The target is ribosomal RNA large subunit methyltransferase H from Acidobacteriota.

Target sequence: MDTKICIFCHRSPRTRTLIPVRITLATIRDSAPRNSPLAALTRDYIERTNPFIPAEWTPLKTVPDLLALRARPASVLLLLDSTGRQYGSVEFANLLGSLRDGGKRSALLAIGPADGWSPADVKSADHLISLGPMTLPHQLAAVVLAEQIYRAATILARHPYHLGH

Starting minibinder sequence: MSEAERLAEELDRLMEEAGRALKRGDFEGAKRILERGEAVLQRLFEIADSESLSEEAKKRLMDLARTFNRVLWEYIDGRRKAEEAAS

Predicted starting complex, target first:
Amino acid sequence: MDTKICIFCHRSPRTRTLIPVRITLATIRDSAPRNSPLAALTRDYIERTNPFIPAEWTPLKTVPDLLALRARPASVLLLLDSTGRQYGSVEFANLLGSLRDGGKRSALLAIGPADGWSPADVKSADHLISLGPMTLPHQLAAVVLAEQIYRAATILARHPYHLGH
Amino acid sequence: MSEAERLAEELDRLMEEAGRALKRGDFEGAKRILERGEAVLQRLFEIADSESLSEEAKKRLMDLARTFNRVLWEYIDGRRKAEEAAS
């Protein structure tokens, strides 16, 4: 049975302000982000998320750098992969909410290198997520995922952004 | 009219077409239109990365990317709801 947000967890979801989950958007081998309009938009969505849930965008050079972050206690690794589960916006918000309620301290949402994830990378992930049937260039995928993170945060906070956008 | 301006106008039209396809439940048509829109948007950002753009042009590109993102998520959400209803 799926765990409901506040009734069926052994810990009350909204009374856990002492240990908030931090969301990290990780982008692999897309080098240091350029000062492009897409990078500016990705940063804007991540900054807009912070009033609701702590969030950051962390460009990384290699998959081992990502796995080092994953190795920290109470971390969850979610890989963006075409074979992953397609989440609607509310479903994705519920996933992030369950991680927060389950006592996770870090949720790493990772966009892989251009040549994709290795089988070992996929095996190390806690979740695989998909942006539907399309394969997007990395910079555009970052914008799309950053906006979805923001939208999920507003859904969890019952902010009307999702209803009007 | 510059290449960037022509592509921006084409992207606006494609997003309107995709929105109409989604409203009538034509998810395969919407997918094809979104694939075209993605290619146009990618070209626009290649131009933006290779040239100095005015702040106004940069803001327009960001607005186009926001619109593409919104329509893409309408497609993803709508497709999933339709698949659930059919199962």
């Amino acid at each position: 049975m799926d765990t409901k947000i506040c009734i069926f967890c052994h810990r009350s979801p909204r009374t856990r302000t002492l240990i908030p989950v931090r969301i990290t958007l990780a982008t692999i081998r897309d080098s240091a982000p350029r000062n492009s309009p897409l990078a500016a938009l990705t940063r804007d969505y991540i900054e807009r998320t912070n009033p609701f849930i702590p969030a950051e965008w962390t460009p990384l050079k290699t998959v081992p750098d990502l796995l080092a972050l994953r190795a920290r206690p109470a971390s969850v690794l979610l890989l963006l992969d075409s074979t992953g589960r397609q989440y609607g916006s509310v479903e994705f918000a519920n996933l992030l909410g369950s991680l927060r309620d389950g006592g996770k301290r870090s949720a790493l949402l990772a966009i892989g290198p251009a040549d994709g994830w290795s089988p070992a990378d996929v095996k190390s992930a806690d979740h695989l997520i998909s942006l539907g049937p399309m394969t997007l260039p990395h910079q555009l995928a970052a914008v799309v995922l950053a906006e979805q993170i923001y939208r999920a945060a507003t859904i969890l906070a019952r902010h009307p952004y999702h209803l009007g956008h | 009219m510059s290449e960037a301006e022509r592509l921006a106008e084409e992207l606006d039209r494609l997003m309107e077409e995709a929105g109409r396809a989604l409203k009538r439940g034509d998810f395969e048509g919407a997918k094809r239109i979104l694939e075209r829109g993605e290619a146009v948007l990618q070209r626009l950002f290649e131009i933006a990365d290779s040239e100095s753009l005015s702040e106004e042009a940069k803001k327009r590109l960001m607005d186009l990317a926001r619109t593409f993102n919104r329509v893409l998520w309408e497609y993803i959400d709508g497709r999933r709801k339709a698949e659930e209803a059919a199962s």

All structures and binding effects described here are computed, and only experiments could confirm them.

The first variant puts valine in place of Asp77, on helix 3 of the binder, where the aspartate hydrogen bonds to both the backbone and the side chain of target Ser89. The mutation appears to impair predicted binding. No reliable bound structure emerges, so the new contacts are unknown, but a valine side chain cannot accept hydrogen bonds. The starting design remains the current lead.

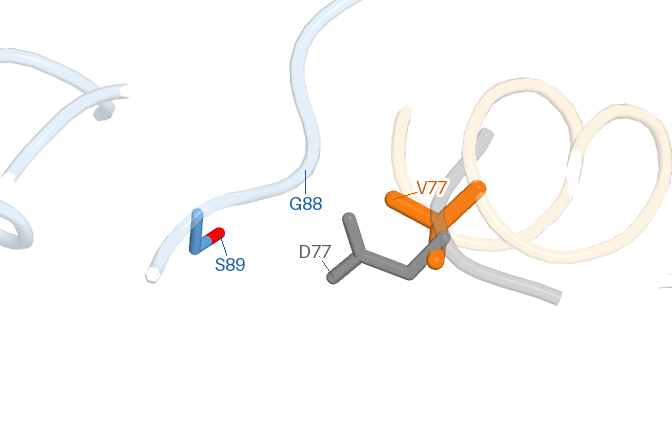
Valine in place of Asp77 near target Gly88 and Ser89, with the old side chain in gray, the new one in orange and target residues in blue. These views use one predicted model apiece and draw its polar contacts as dashes; a bond that most other predictions lack is treated as absent in the text.

Glutamate in place of Asp77 keeps the charge facing target Ser89 and lengthens the side chain by one carbon. Our model estimates that this diminishes binding. The complex is again too uncertain to interpret, but the two mutations together suggest that the site needs aspartate's particular reach as well as its polarity.

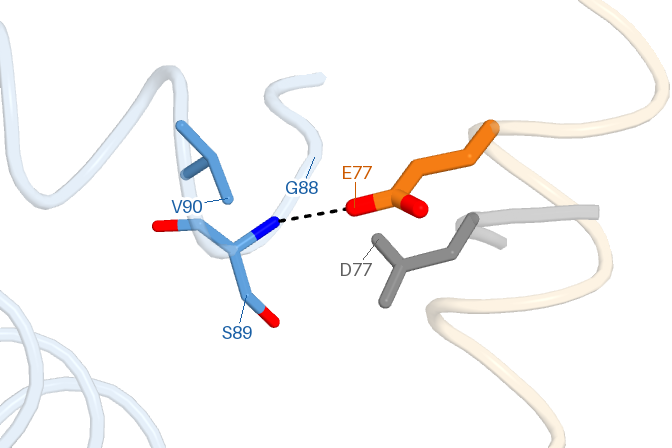
Glutamate in place of Asp77, with target Gly88, Ser89 and Val90.

Also on helix 3, methionine in place of Phe68 replaces a ring that rests against target Leu140. Predicted affinity stands below that of the current lead. Methionine finds no lasting partner, and binder Gln42, Leu72 and Asp77 lose contacts with target Pro137, Val144 and the Ser89 backbone, respectively. The rigid ring may help seat the wider interface in a way a flexible chain cannot.

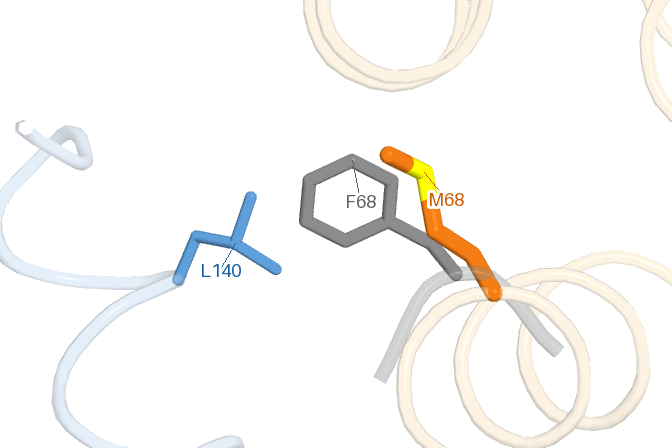
Methionine in place of Phe68, with target Leu140.

On helix 2, lysine in place of Glu35 reverses the charge of a residue that touches target Met134. With this mutation, affinity is expected to increase greatly. Lysine lies against both Pro133 and Met134 of the target. Binder Glu38 and Phe68 also gain contact with target Leu136, with Glu38 hydrogen bonding to its backbone. Lysine's long hydrocarbon stem probably suits this nonpolar loop, and removing a negative charge near Glu38 may help that residue settle. This variant becomes the current lead.

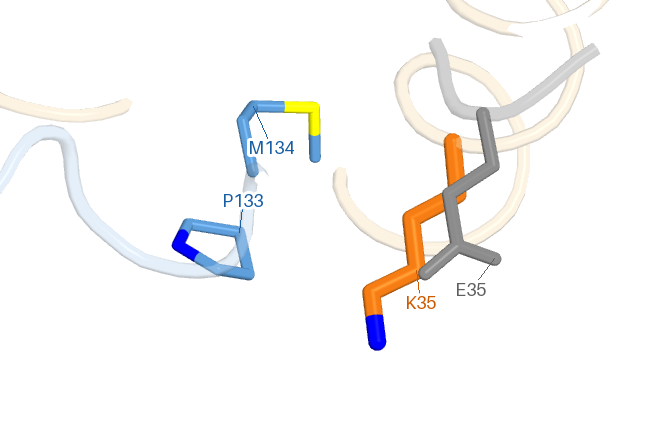
Lysine in place of Glu35, with target Pro133 and Met134.

The next variant has glutamate in place of Met62, a helix 3 residue that touches target Pro37 and Leu41. Versus the current lead, it is predicted to bind worse. Glutamate keeps the proline contact but loses the leucine, and a new contact between binder Leu61 and target Pro37 does not make up the difference. The likely cost is placing a charge, which prefers water, against a hydrophobic patch.

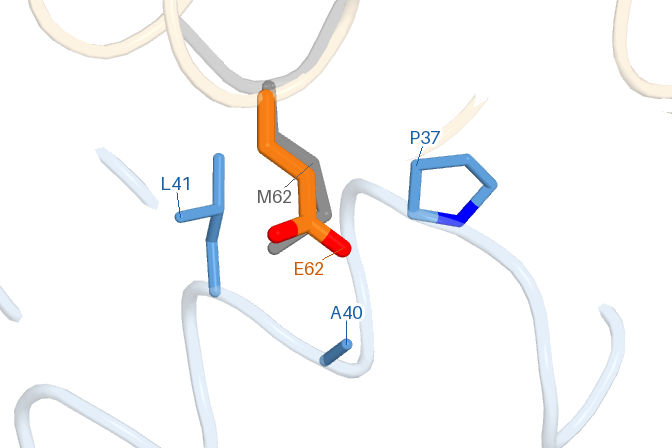
Glutamate in place of Met62, with target Pro37, Ala40 and Leu41.

Isoleucine in place of Leu34 moves the branch point of a helix 2 side chain that touches target Met134. In comparison to the current lead, this variant shows essentially no change in computed affinity. Isoleucine reaches the same methionine, which suggests that either shape serves. Leucine is kept.

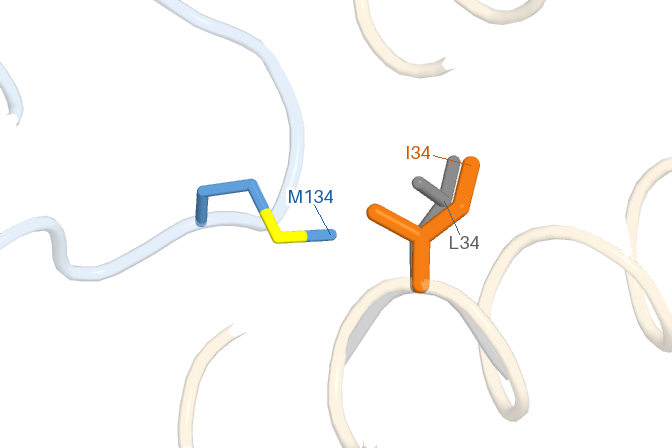
Isoleucine in place of Leu34, with target Met134.

Now consider histidine in place of Asn69, on helix 3. The asparagine sits against target Val144 and Glu147 and hydrogen bonds to the glutamate. The mutation appears to impair modelled binding severely. The binder cannot be placed reliably on the target, so there are no contacts to explain the loss. One possibility is that the ring is too bulky to fit against the target helix.

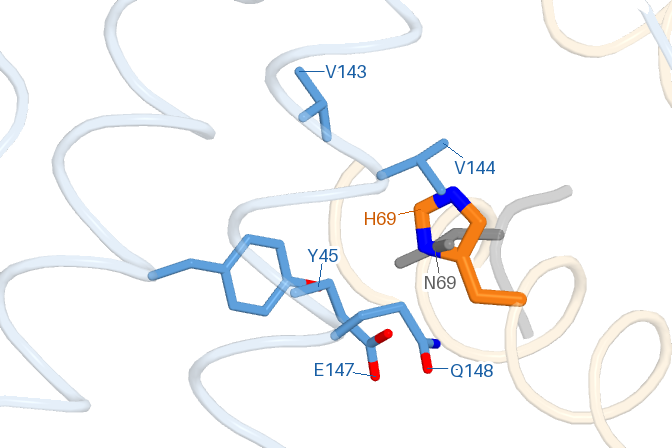
Histidine in place of Asn69, with target Tyr45, Val143, Val144, Glu147 and Gln148.

One turn along, glutamine in place of Trp73 replaces a ring system that spans target Leu131, Val144 and Gln148. Our model estimates that binding weakens. Glutamine hydrogen bonds to target Ser89 and Gln148 and touches Arg151, but gives up Leu131 and Val144. Binder Ile76 also loses its contact with target Leu131. New hydrogen bonds, which must compete with water, probably cannot repay the lost hydrophobic burial.

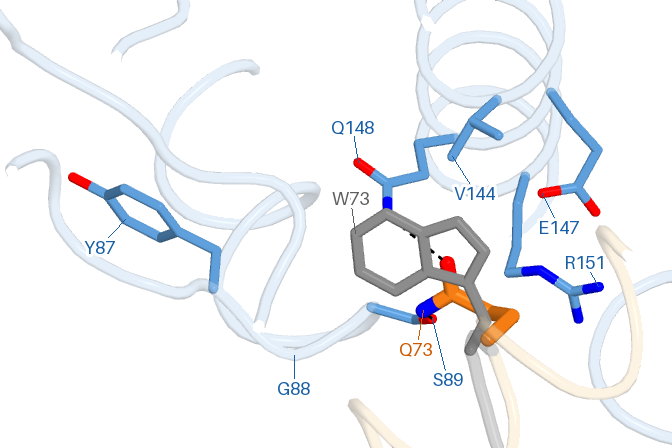
Glutamine in place of Trp73, with target residues including Ser89, Val144, Gln148 and Arg151.

Toward the end of helix 3, serine in place of Arg80 replaces a residue that forms a salt bridge with target Glu91 and a hydrogen bond to the backbone of target Gln86. Predicted affinity stands about level with that of the current lead. Serine makes its own hydrogen bond to Glu91, which may offset the loss of arginine's interactions. Arginine stays.

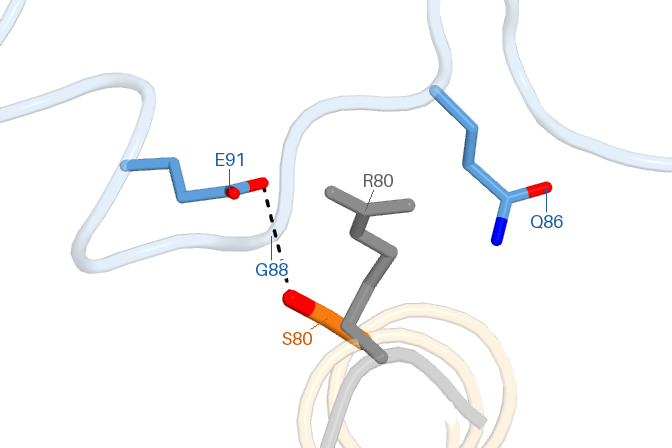
Serine in place of Arg80, with target Gln86, Gly88 and Glu91.

Alanine in place of Lys35 leaves a methyl group where the binder meets target Pro133 and Met134. With this mutation, affinity is expected to fall sharply. Alanine only grazes Met134, and binder Glu38 loses its hydrogen bond to the target Leu136 backbone, although binder Leu61 picks up target Pro37. Since alanine also lacks the original negative charge, the earlier gain probably owes much to lysine's own length, its positive charge, or both.

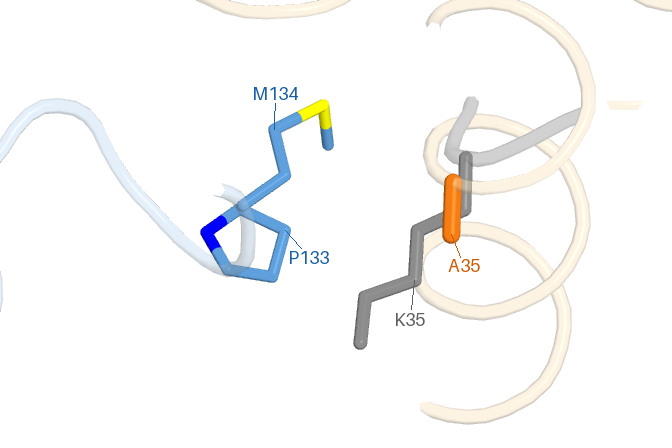
Alanine in place of Lys35, with target Pro133 and Met134.

Serine in place of Asn69 shortens the side chain that touches target Val144 and hydrogen bonds to target Glu147. Versus the current lead, this variant is predicted to bind far better. Serine keeps a hydrogen bond to Glu147, while binder Trp73 gains one to the backbone of Val144. Binder Leu61 and Met62 gain contacts with target Pro37 and Ala40, respectively, though the bond from binder Glu38 to the target Leu136 backbone is lost. A smaller polar residue plausibly lets helix 3 settle closer, which would also fit the histidine result. This variant, carrying Lys35 and Ser69, becomes the current lead.

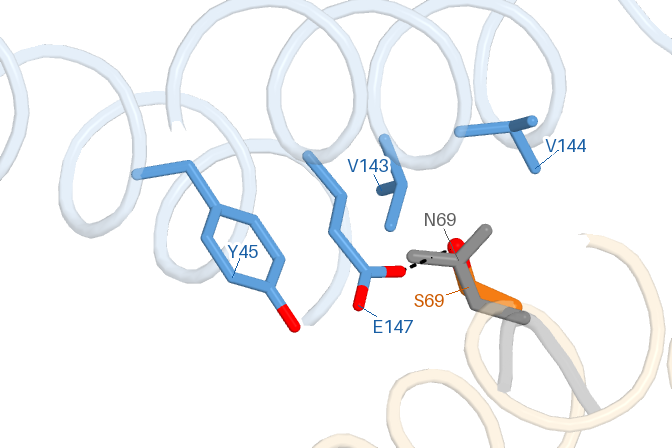
Serine in place of Asn69, with target Tyr45, Val143, Val144 and Glu147.

Tryptophan in place of Tyr75 enlarges a helix 3 aromatic residue that leans on target Pro133. In comparison to the current lead, the variant shows about the same modelled affinity. Tryptophan touches the same proline and nothing more, so its extra surface seems to go unused. Tyrosine is retained.

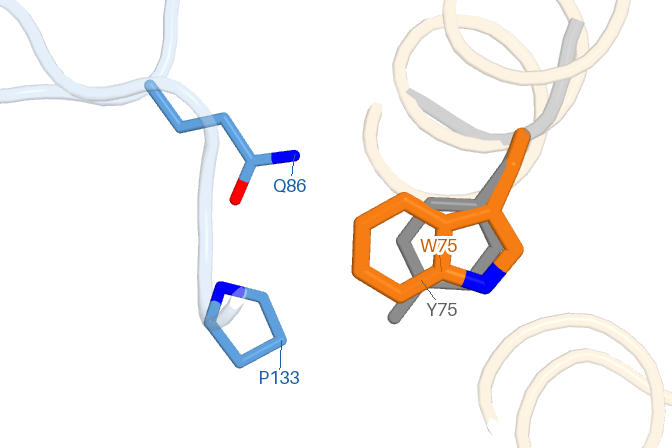
Tryptophan in place of Tyr75, with target Gln86 and Pro133.

Glutamine in place of Ser69 offers a longer amide side chain where the hydroxyl bonds to target Glu147. The mutation appears to impair predicted binding greatly. Glutamine still hydrogen bonds to Glu147 and lies against it, but binder Lys58 and Met62 lose target Pro37, and Met62 also loses target Ala40. The longer chain may prop the helix away from the target. Size offers a consistent reading of this position: the predictions put serine ahead of asparagine and penalize the larger histidine and glutamine.

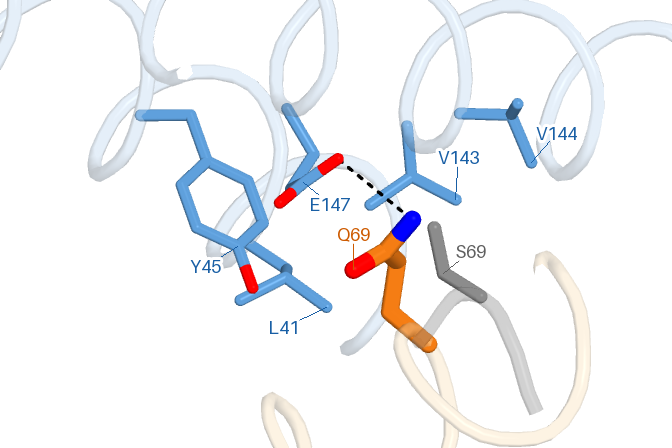
Glutamine in place of Ser69, with target Leu41, Tyr45, Val143, Val144 and Glu147.

On helix 2, arginine in place of Lys31 keeps a long, positive side chain where lysine touches target Pro133. Our model estimates that binding is essentially unchanged. Arginine keeps the proline contact, while binder Glu38 trades its contact with target Met134 for a hydrogen bond to the target Leu136 backbone. These shifts may roughly cancel, and lysine stays.

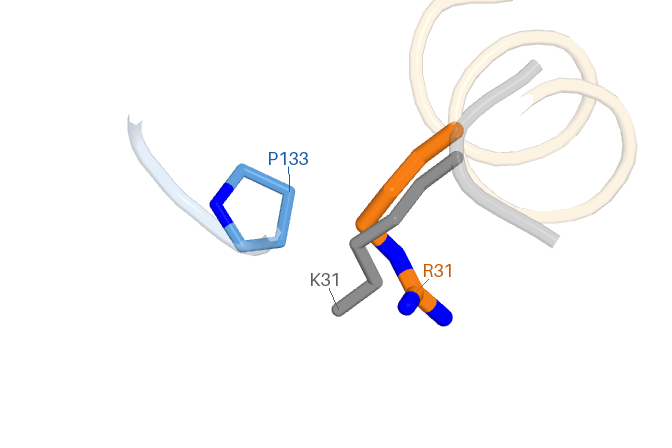
Arginine in place of Lys31, with target Pro133.

Farther along helix 2, isoleucine in place of Phe45 puts a branched aliphatic group where a ring touches target Leu38. Predicted affinity stands above that of the current lead. Isoleucine keeps the Leu38 contact, binder Leu61 and Ala65 now reach that leucine too, and binder Asp49 hydrogen bonds to target Gln139. The more compact side chain probably lets its neighbors close in. This variant becomes the current lead.

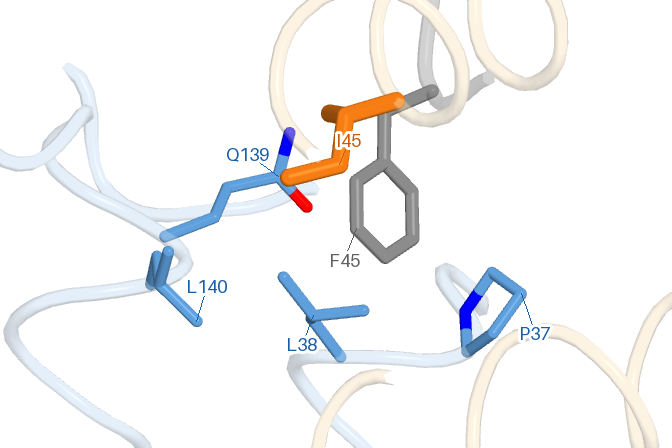
Isoleucine in place of Phe45, with target Pro37, Leu38, Gln139 and Leu140.

Aspartate in place of Ala48 adds a charge at a helix 2 position that has no consistent contact with the target. With this mutation, affinity is expected to stay about the same. Aspartate only brushes target Pro37, while binder Asp49 loses its bond to target Gln139 and binder Met62 loses target Ala40. The contacts do not explain why these losses cost so little. Alanine is kept.

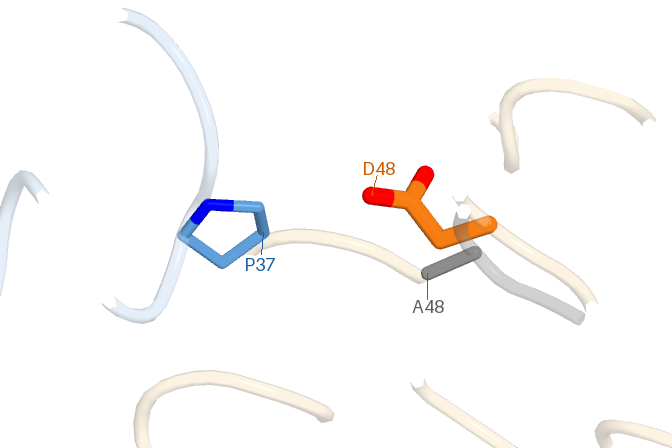
Aspartate in place of Ala48, with target Pro37.

The best design overall carries lysine in place of Glu35, isoleucine in place of Phe45 and serine in place of Asn69. It is predicted to bind far better than the starting design, and its interface is modelled with confidence.

Final sequence: MSEAERLAEELDRLMEEAGRALKRGDFEGAKRILKRGEAVLQRLIEIADSESLSEEAKKRLMDLARTFSRVLWEYIDGRRKAEEAAS

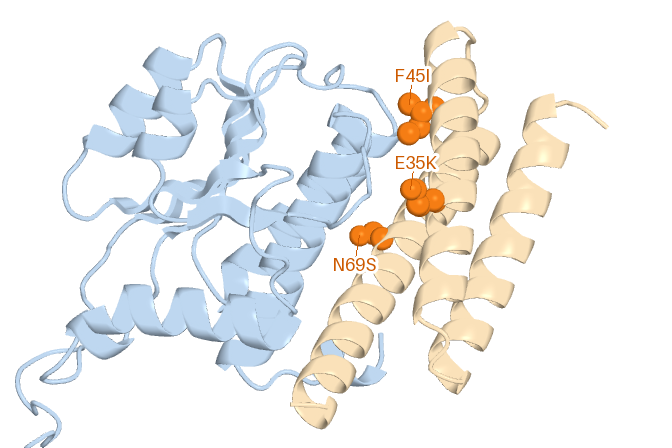
The whole final complex, with the target in pale blue, the binder in pale orange and the side chains that differ from the start as orange spheres.

Against this target, the predictions favor two binder helices that fit closely over nonpolar surface, with a few well-placed hydrogen bonds. On helix 2, they favor a long, positive lysine at position 35, beside target Pro133 and Met134, and a compact hydrophobic isoleucine at 45, against target Leu38. On helix 3, they favor methionine at 62 for target Pro37 and Leu41, phenylalanine at 68 for target Leu136 and Leu140, and tryptophan at 73 for target Leu131 and Val144. Two polar positions do best with short side chains: serine at 69, bonded to target Glu147, and aspartate at 77, bonded to target Ser89. Binder positions 31, 34, 48, 75 and 80 each tolerate the one alternative tried, without a clear gain.

The predictions argue against bulky residues at 69, glutamate or alanine at 35, a negative charge at 62, valine or glutamate at 77, and trading the rings at 68 and 73 for flexible chains. A mutation is best judged across the whole interface, since a side chain can keep or add a hydrogen bond and still lower predicted affinity when packing around it is lost.